# Minibinder design against small ribosomal subunit protein uS17

The target is small ribosomal subunit protein uS17.

Target sequence: MSANQIQEAQVQSDKQTRTLEGRVTSNKMDKTVTVLVERQVQHWLLGKIIRRSTKLHAQDDLGANEGDLVRIAECRPLSKTKHHRVVEIITRAKV

Starting binder sequence: SLLFKLKVMSVIRRQAIAVPEFAHIYRRMYREVDEAESIAEMVRVMDKYVDEIDDILEDYDEDDEKYKRLARGHENFKANIRHIYYNQ

Backbone model:
């Protein structure tokens, strides 16, 4: 997470839980989904704003499927790579 | 310019020595930067390997002491390249 994104999220977390939105790209692991989150970040050298996709692992107690648009929230680490959980399935992928 | 390339390659070489965990990545970066024929190509090469290191670091716990050292080295590399790039 870029410094600007961290600062903005921390200000909002004083009043509400921070969340991210993304598409489920894999649900092959037990109760864990991989979510692709796109963020706008400053390019490390050129200084322009670019979009970067980041894969995050999230605890899924809601049963999200590949292609679903989900909202995830930061939580205590559930493993070395799982620091988020699914809080809402925003849109189900068409079957 | 050749001077810009030599300064960048010097930073990459020092980084490979300073951060053994990523030495193989920095050595590939060094070789590909050496082969580059333009500043734009050098930037594309460096960007590719910076992205590779970013991906590796995303899998670490932020409180891990090894992560903190590796992340600091990665930021120092980027800062040194920015200095050379914007002062050419």
């Amino acid at each position: 997470m870029s410094a600007n994104q961290i600062q903005e999220a921390q200000v909002q977390s004083d009043k509400q839980t921070r969340t991210l939105e993304g598409r489920v790209t894999s649900n092959k692991m037990d109760k864990t989904v991989t979510v692709l989150v796109e963020r706008q970040v400053q390019h490390w050298l050129l200084g322009k704003i670019i979009r970067r996709s980041t894969k995050l692992h999230a605890q899924d107690d809601l049963g999200a499927n590949e292609g679903d648009l989900v909202r995830i929230a930061e939580c205590r680490p559930l493993s070395k790579t799982k620091h988020h959980r699914v809080v809402e399935i925003i849109t189900r992928a068409k079957v | 310019s050749l001077l810009f390339k030599l300064k960048v390659m010097s930073v990459i070489r020092r980084q490979a020595i300073a951060v053994p965990e990523f030495a193989h990545i920095y050595r590939r970066m060094y070789r590909e930067v050496d082969e580059a024929e333009s500043i734009a190509e050098m930037v594309r090469v460096m960007d590719k390997y910076v992205d590779e290191i970013d991906d590796i670091l995303e899998d670490y716990d932020e409180d891990d002491e090894k992560y903190k050292r590796l992340a600091r080295g990665h930021e120092n590399f980027k800062a040194n390249i920015r200095h050379i790039y914007y002062n050419q």

All structures and binding outcomes here are computed predictions, with no experiment behind them.

## Glu58→Met/Glu62→Ala/Lys68→Glu

Binder Glu58, in helix 3, forms a salt bridge with target Arg52. Loop residue Glu62 and helix 4's Lys68 make no lasting contact. In silico, the mutant's affinity improves over the reference, meaning the best design so far, here the starting binder.

Met58 lies against target Lys55, Leu56 and His57, with a backbone hydrogen bond to His57. Ala62 rests on target Thr81, and Glu68 pairs with target Lys80. Both the wider packing and the charge reversal plausibly help. This mutant becomes the reference.

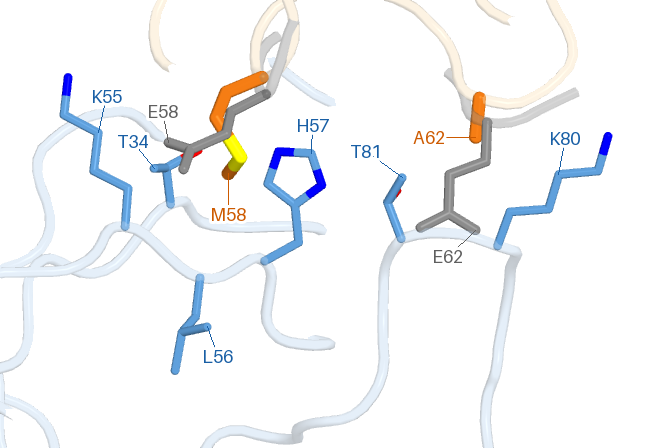
Glu58→Met and Glu62→Ala near target Lys55, Leu56, His57 and Thr81, with the old binder overlaid on the new pose; old side chains are gray, new ones orange and target residues blue. Throughout, dashed lines are the polar contacts of just the one model drawn; the discussion ignores those that don't recur across predictions.

## Val43→Tyr/Val50→Trp/Tyr85→Phe

Binder Val43 in helix 3 and Tyr85 in helix 4 both touch target Leu45 and Leu46, while Val50 meets target Trp44. If tested, this mutant is expected to come out far behind the reference.

No reliable bound structure emerges. Replacing the valines with large rings may crowd this hydrophobic patch, though the lost tyrosine hydroxyl could also matter.

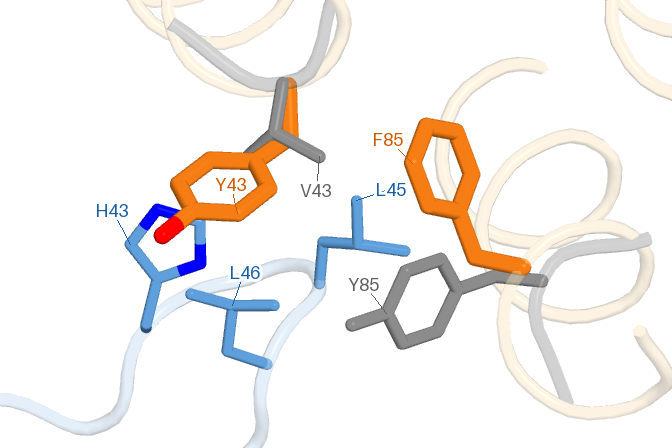
Val43→Tyr and Tyr85→Phe on the earlier pose, beside target His43, Leu45 and Leu46.

## Asp55→Gln/Glu68→Gln/Tyr85→Lys

Binder Asp55, in helix 3, grazes target Lys55. Glu68 pairs with target Lys80, and Tyr85 covers target Leu45 and Leu46. Set against the reference, the mutant is a weaker predicted binder.

Gln55 remains marginal, Gln68 loses the salt bridge, and Lys85 reaches only Leu45. The lost charge pair and thinner cover over the leucines are both likely costs.

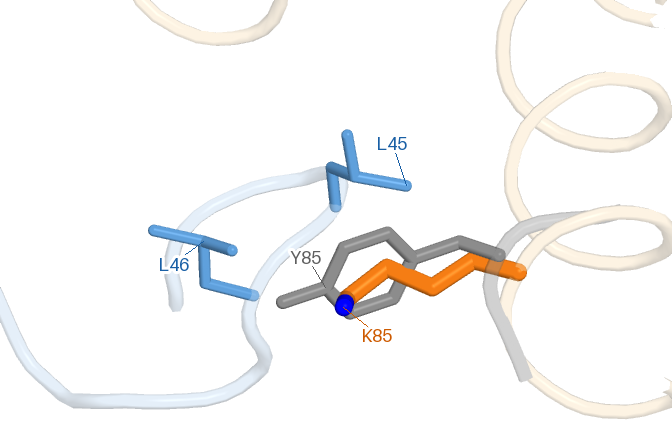
Tyr85→Lys at target Leu45 and Leu46, with the old binder overlaid on the new pose.

## Asp59→His/Arg82→Leu

Binder Asp59, at the end of helix 3, brushes target Met29. Arg82, in helix 4, hydrogen-bonds to the backbone of target Trp44 and leans on Leu45. Think of this pair as a large downgrade to predicted binding.

The complex cannot be modelled with confidence. Leucine's side chain cannot donate a hydrogen bond, which is a plausible cause, but His59 may contribute.

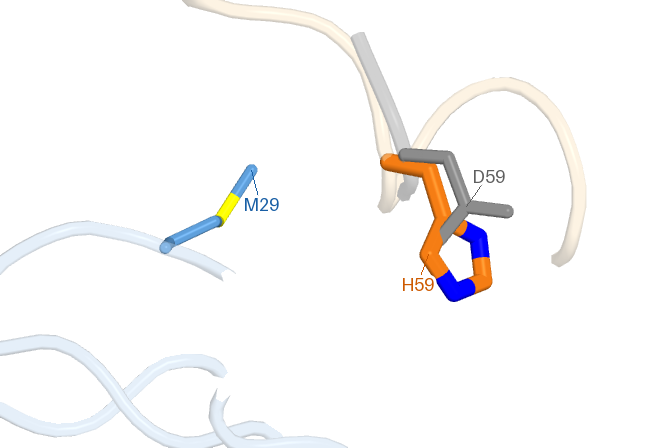
Asp59→His on the earlier pose, near target Met29.

## Asp55→Glu/Ile81→Leu/Tyr85→Ile

Binder Asp55 makes only glancing contact with target Lys55. In helix 4, Ile81 sits against target Trp44 and Leu45, and Tyr85 against Leu45 and Leu46. After these changes, the binder is predicted to hold the target far more loosely than the reference does.

Its placement becomes uncertain. Both helix 4 positions stay hydrophobic, so shape may matter here as well as greasiness, although Glu55 cannot be cleared.

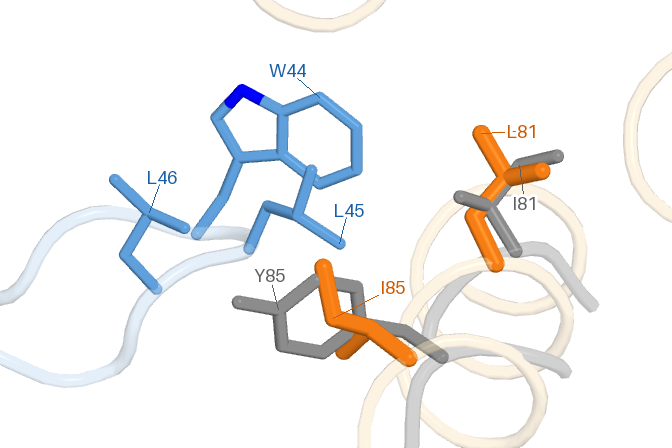
Ile81→Leu and Tyr85→Ile beside target Trp44, Leu45 and Leu46.

## Asp47→Trp/Ala62→Glu/Tyr86→Phe

Binder Asp47, in helix 3, hydrogen-bonds to target His43 and Trp44 and pairs with Arg52. Ala62 touches target Thr81, and Tyr86, in helix 4, bonds to the backbone of target Leu45 and Leu46. Computed affinity declines relative to the reference.

Trp47 trades its polar links for packing on target His43 and Ile50, and Phe86, lacking a hydroxyl, only skims Leu45. Binder Met46 and Glu68 also lose packing. Glu62 gains hydrogen bonds to target Ser79 and Thr81, apparently too little compensation.

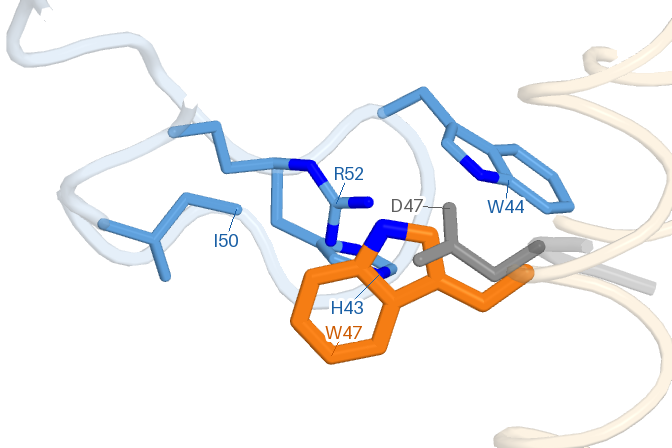
Asp47→Trp among target His43, Trp44, Ile50 and Arg52.

## Asp51→Asn/Asp55→Ser

In helix 3, binder Asp51 forms a salt bridge with target Arg52, while Asp55 hardly reaches target Lys55. In a test, the mutant would be expected to finish ahead of the reference.

Asn51 hydrogen-bonds to Arg52 and lies against it, and Ser55 hydrogen-bonds to Lys55. Binder Asp59 now pairs with that lysine and Tyr86 gains packing on target Leu45, though Glu68 loses its packing on Lys80. Thinning this acidic stretch may let the remaining groups align better. The mutant becomes the reference.

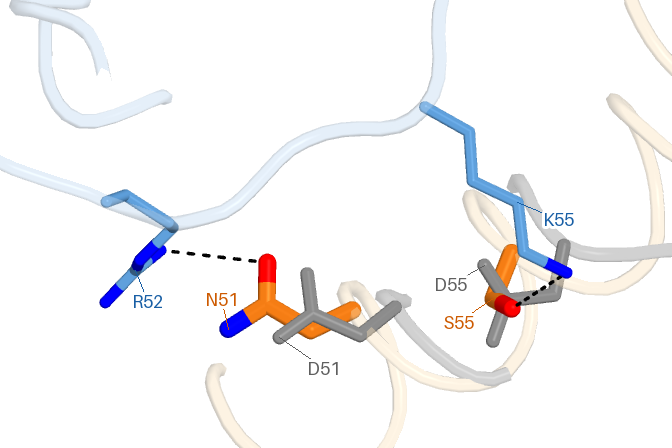
Asp51→Asn and Asp55→Ser facing target Arg52 and Lys55.

## Val50→Trp/Glu68→Trp/Arg82→Leu

Binder Val50 touches target Trp44, Glu68 pairs with target Lys80, and Arg82 bonds to the Trp44 backbone. Compared with the reference, this mutant is a much weaker binder in the model.

It yields no trustworthy pose. Trp50 and Leu82 have each appeared in an earlier mutant with that result, so both are suspect, and Trp68 also removes a charge partner.

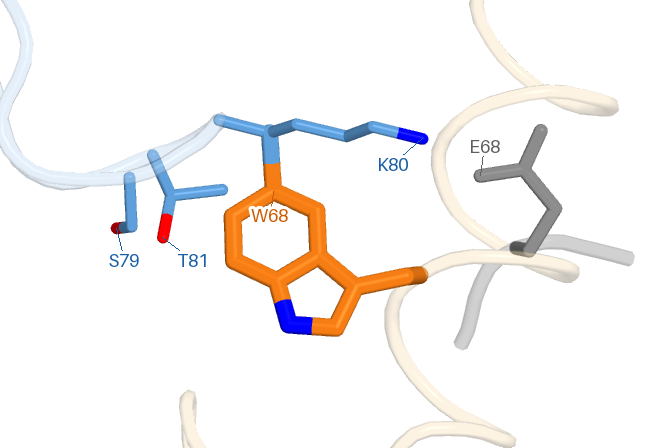
Glu68→Trp near target Ser79, Lys80 and Thr81.

## Asn51→Glu/Ser55→Asp/Leu70→Lys

Binder Asn51 and Ser55 hydrogen-bond to target Arg52 and Lys55 respectively. Leu70, in helix 4, has no steady partner on the target. These changes amount to a downgrade in predicted binding.

Glu51 makes a salt bridge with Arg52, but Asp55 scarcely meets Lys55 and Lys70 makes no stable contact. Binder Tyr67 gains target Lys80, while Val43 loses target Leu46 and Ala62 loses Thr81. Neutral residues seem to suit 51 and 55 better, though Lys70 could affect the binder's fold.

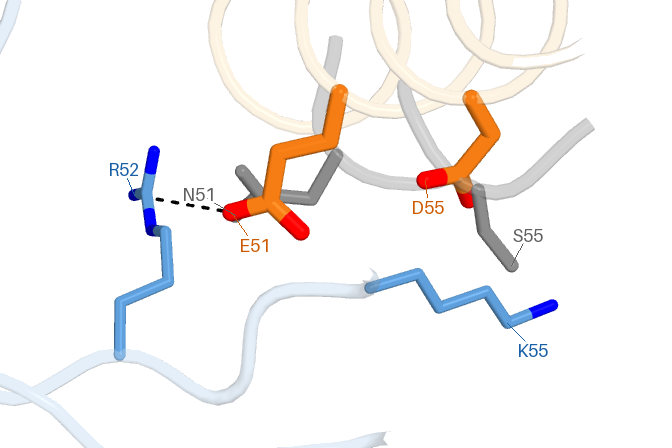
Asn51→Glu and Ser55→Asp facing target Arg52 and Lys55.

## Asp47→Glu/Met58→Phe

Binder Asp47 links target His43, Trp44 and Arg52, and Met58 lies along the target strand from Lys55 to His57. With both changes, the modelled grip is looser than the reference's.

Phe58 keeps the strand contacts and adds target Thr34, and Glu68 regains packing on Lys80. Glu47, however, only brushes His43 and Trp44, and binder Ser55 and Asp59 both release target Lys55. Glutamate's extra length probably misplaces the carboxylate, or the ring may shift the helix.

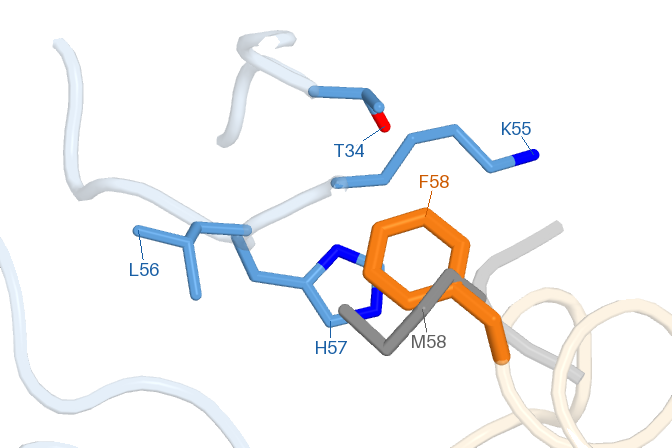
Met58→Phe against target Thr34, Lys55, Leu56 and His57.

## Ser55→Leu/Met58→Asn/Lys78→Phe

Binder Ser55 bonds to target Lys55, Met58 spans Lys55 to His57, and Lys78, in helix 4, rests on target Trp44. In silico, affinity falls far below the reference.

Leu55 just grazes target Leu36 and Ser53, Asn58 retains only Lys55, and Phe78 still meets Trp44. Binder Ala62 loses Thr81, and Tyr86 its bond to Leu46. Weakened contact along the strand is the likeliest explanation.

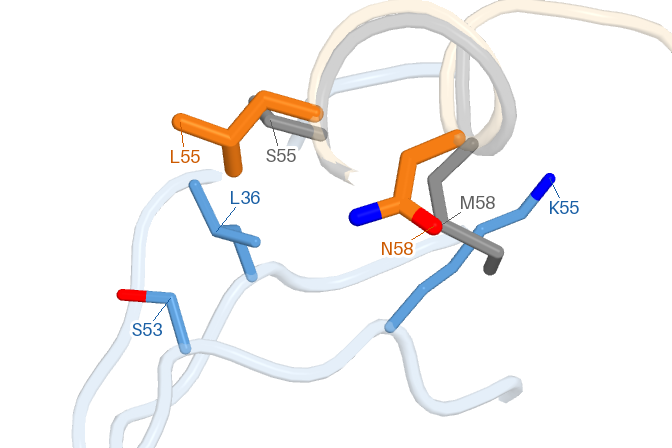
Met58→Asn and Ser55→Leu near target Leu36, Ser53 and Lys55, with the old binder overlaid on the new pose.

## Tyr67→Ala/Phe77→Tyr/Arg82→Gln

In helix 4, binder Tyr67 touches target Thr81, Phe77 makes no lasting contact, and Arg82 bonds to the target Trp44 backbone and leans on Leu45. If tested, the mutant is predicted to come out far ahead of the reference.

Gln82 preserves both of the arginine's interactions, while neither Ala67 nor Tyr77 engages the target. In the binder's loop, Ala62 loosens from Thr81, but Tyr60 gains a backbone hydrogen bond to target His57 and Asp63 bonds to the Lys80 backbone. Removing the ring at 67 may let the loop settle, and dropping a positive charge may suit this basic surface, but neither is isolated. This mutant becomes the reference.

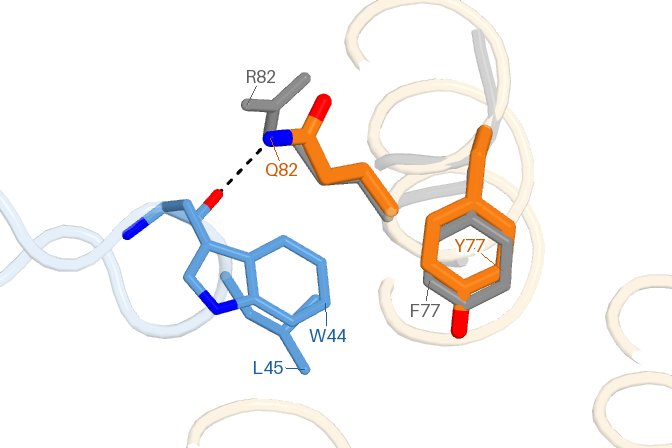
Arg82→Gln and Phe77→Tyr, shown with target Trp44 and Leu45.

## Val43→Thr/Ala62→Leu/Glu68→Leu

Binder Val43 touches target Leu45 and Leu46, Ala62 lightly contacts target Met29, His57, Ser79 and Thr81, and Glu68 pairs with target Lys80. Against the reference, this is a far weaker predicted binder.

Thr43 keeps only Leu46, Leu62 meets Thr81, and Leu68 disengages. Binder Met46 leaves target Trp44, and the backbone bonds involving Tyr60 and Asp63 disappear. Erosion at both ends of the interface probably explains the size of the drop.

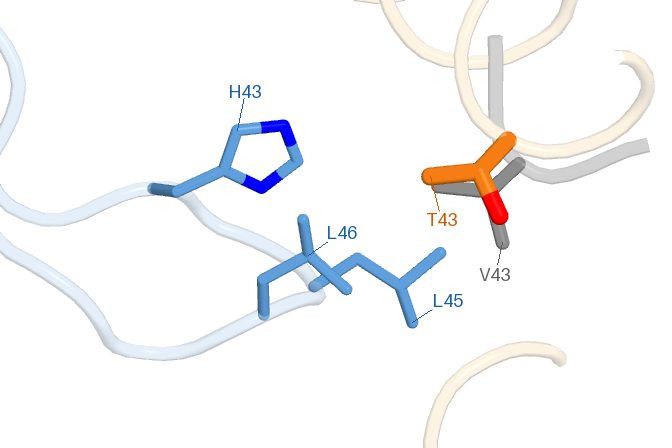
Val43→Thr beside target His43, Leu45 and Leu46.

## Asp47→Phe/Asp59→Arg/Ala62→Leu

Binder Asp47 ties together target His43, Trp44 and Arg52, Asp59 pairs with target Lys55, and Ala62 skims the surface around Thr81. Think of this set as a major downgrade to computed binding.

No dependable complex is found. Phenylalanine cannot reproduce the aspartate's polar bonds, and Arg59 would bring like charges together, so either could be responsible, as could bulk at 62.

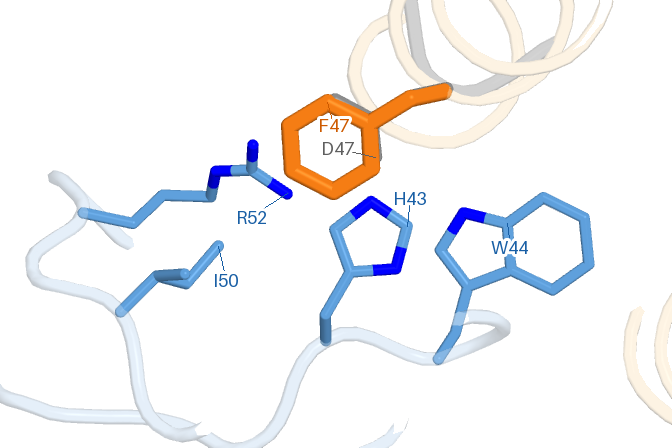
Asp47→Phe on the earlier pose, among target His43, Trp44, Ile50 and Arg52.

## Asp47→Arg/Tyr60→Arg

Binder Asp47 bonds to target His43, Trp44 and Arg52, and loop residue Tyr60 has a backbone hydrogen bond to target His57. After these changes, the binder is expected to hold on much more loosely than the reference.

The binding mode is unresolved. Repulsion between Arg47 and target Arg52 is plausible, but the setbacks with Trp, Glu and Phe at 47 suggest a wider need for aspartate's length and charge. Arg60's share is unknown.

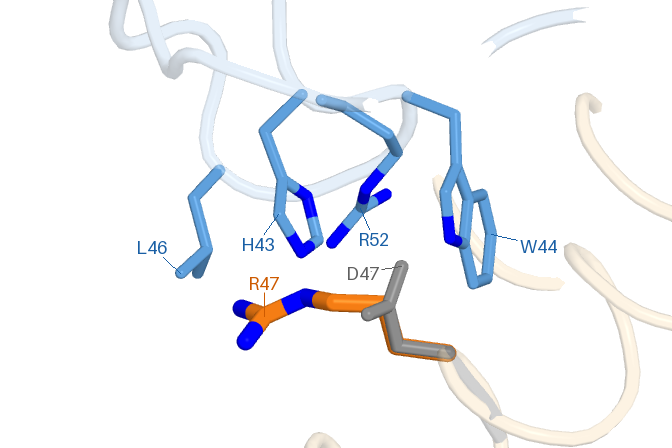
Asp47→Arg on the earlier pose, near target His43, Trp44, Leu46 and Arg52.

## Asp59→Pro/Tyr86→Phe

Binder Asp59 pairs with target Lys55, and Tyr86 bonds to the backbone of target Leu45 and Leu46. Modelled affinity declines sharply relative to the reference.

The prediction gives no credible pose. Both changes remove a polar anchor, and proline may also distort the end of helix 3.

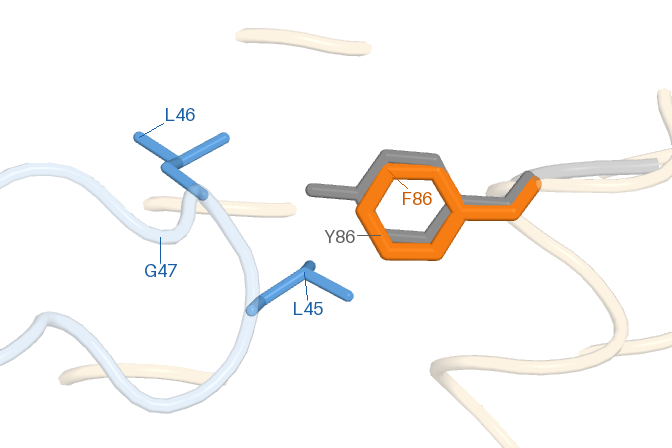
Tyr86→Phe on the earlier pose, beside target Leu45, Leu46 and Gly47.

## Val50→Gln/Asn51→Asp

Binder Val50 rests on target Trp44, and Asn51 both bonds to and lies against target Arg52. If tested, this mutant is expected to trail the reference by a wide margin.

Gln50 still touches Trp44, and Asp51 forms a salt bridge with Arg52. The contacts do not explain so large a loss. A polar group beside the tryptophan may be costly, and an acid at 51 again accompanies the weaker prediction.

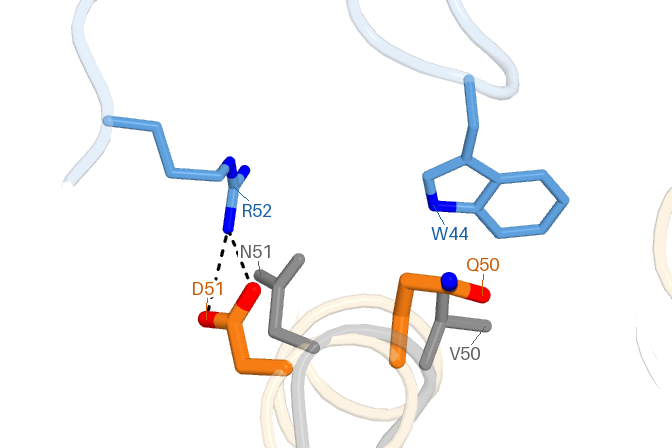
Asn51→Asp and Val50→Gln facing target Arg52 and Trp44.

## Lys78→Arg/Ile81→Val

Binder Lys78 touches target Trp44, and Ile81 touches Trp44 and Leu45. Set against the reference, the mutant is a roughly equivalent predicted binder.

Both replacements keep their partners, although binder Tyr86 loses its bond to the target Leu46 backbone. Arginine remains long and basic, and valine retains the β-branching that the earlier Leu81 lacks, which may explain the tolerance. The reference stays unchanged.

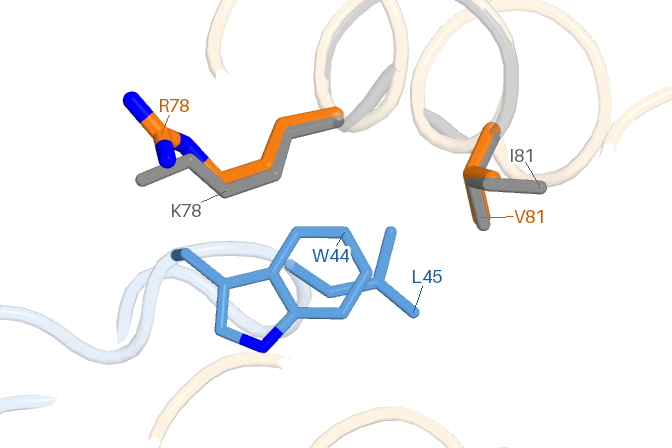
Ile81→Val and Lys78→Arg beside target Trp44 and Leu45.

## Met58→Tyr/Ala62→Glu

Binder Met58 lies along target Lys55, Leu56 and His57, while Ala62 makes light contacts around target Ser79 and Thr81. This pair is a large downgrade to predicted binding.

Tyr58 keeps the strand packing, and Glu62 hydrogen-bonds to Ser79, Thr81 and the Lys80 backbone. Yet binder Tyr60 and Asp63 lose their bonds to His57 and Lys80, and Asp61 leaves target Met29. The larger side chains appear to make their own contacts at the expense of the surrounding loop.

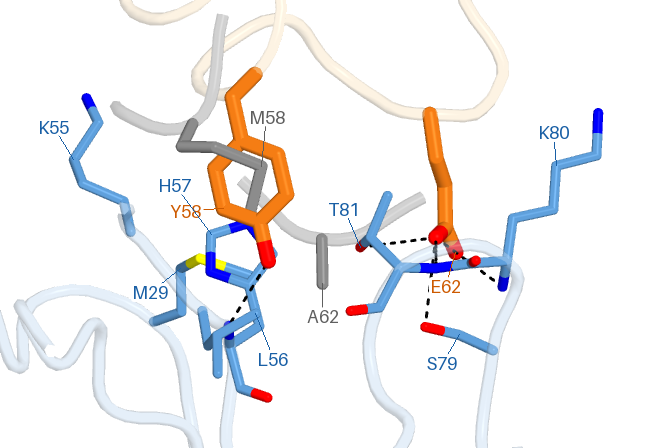
Met58→Tyr and Ala62→Glu near target Met29, Lys55 to His57 and Ser79 to Thr81.

## The resulting design

The best design carries Asp51→Asn/Asp55→Ser/Glu58→Met/Glu62→Ala/Tyr67→Ala/Lys68→Glu/Phe77→Tyr/Arg82→Gln. It is predicted to bind far better than the starting binder, with a confidently modelled interface.

Final binder sequence: SLLFKLKVMSVIRRQAIAVPEFAHIYRRMYREVDEAESIAEMVRVMDKYVNEIDSILMDYDADDEKAERLARGHENYKANIQHIYYNQ

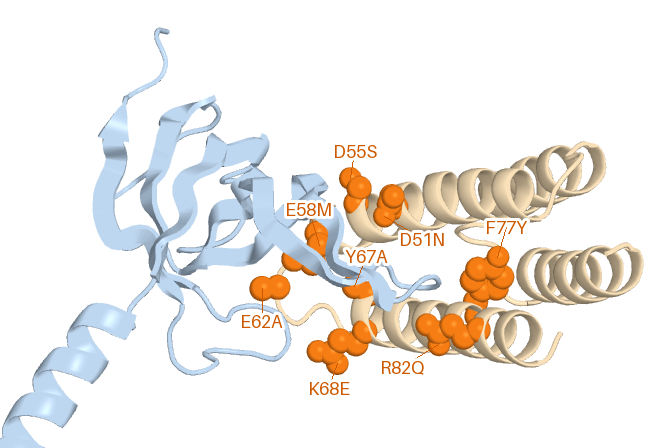
The final complex, with the target pale blue, the binder pale orange and side chains that differ from the start as orange spheres.

## What the target wants from a binder

Every mutant combines changes, so preferences at single positions are inferences. Around target Trp44, Leu45 and Leu46, the predictions favor close nonpolar packing from binder Val43, Met46, Val50, Ile81 and Tyr85, joined by the chain of Lys78. Val81 and Arg78 are tolerated together. The target backbone here is best met by hydrogen-bond donors, Gln82 and Tyr86.

Beside that patch, the predictions favor Asp47 to link target His43, Trp44 and Arg52, then neutral Asn51 and Ser55 facing target Arg52 and Lys55. Flexible Met58 follows the target strand, and binder Asp59 and Glu68 answer target Lys55 and Lys80. Small residues at binder positions 62 and 67 seem to leave room for Tyr60, Asp61 and Asp63 to reach target His57, Met29, Ser79 and Lys80.

The predictions argue against replacing Asp47 or Tyr85, putting large rings at 43, 50 or 58, adding polarity at 43 or 50, restoring acids at 51 and 55, enlarging 62, or removing the polar groups at 59, 68, 82 and 86. They favor side chains that fit without displacing their neighbors, even over ones that make more contacts themselves.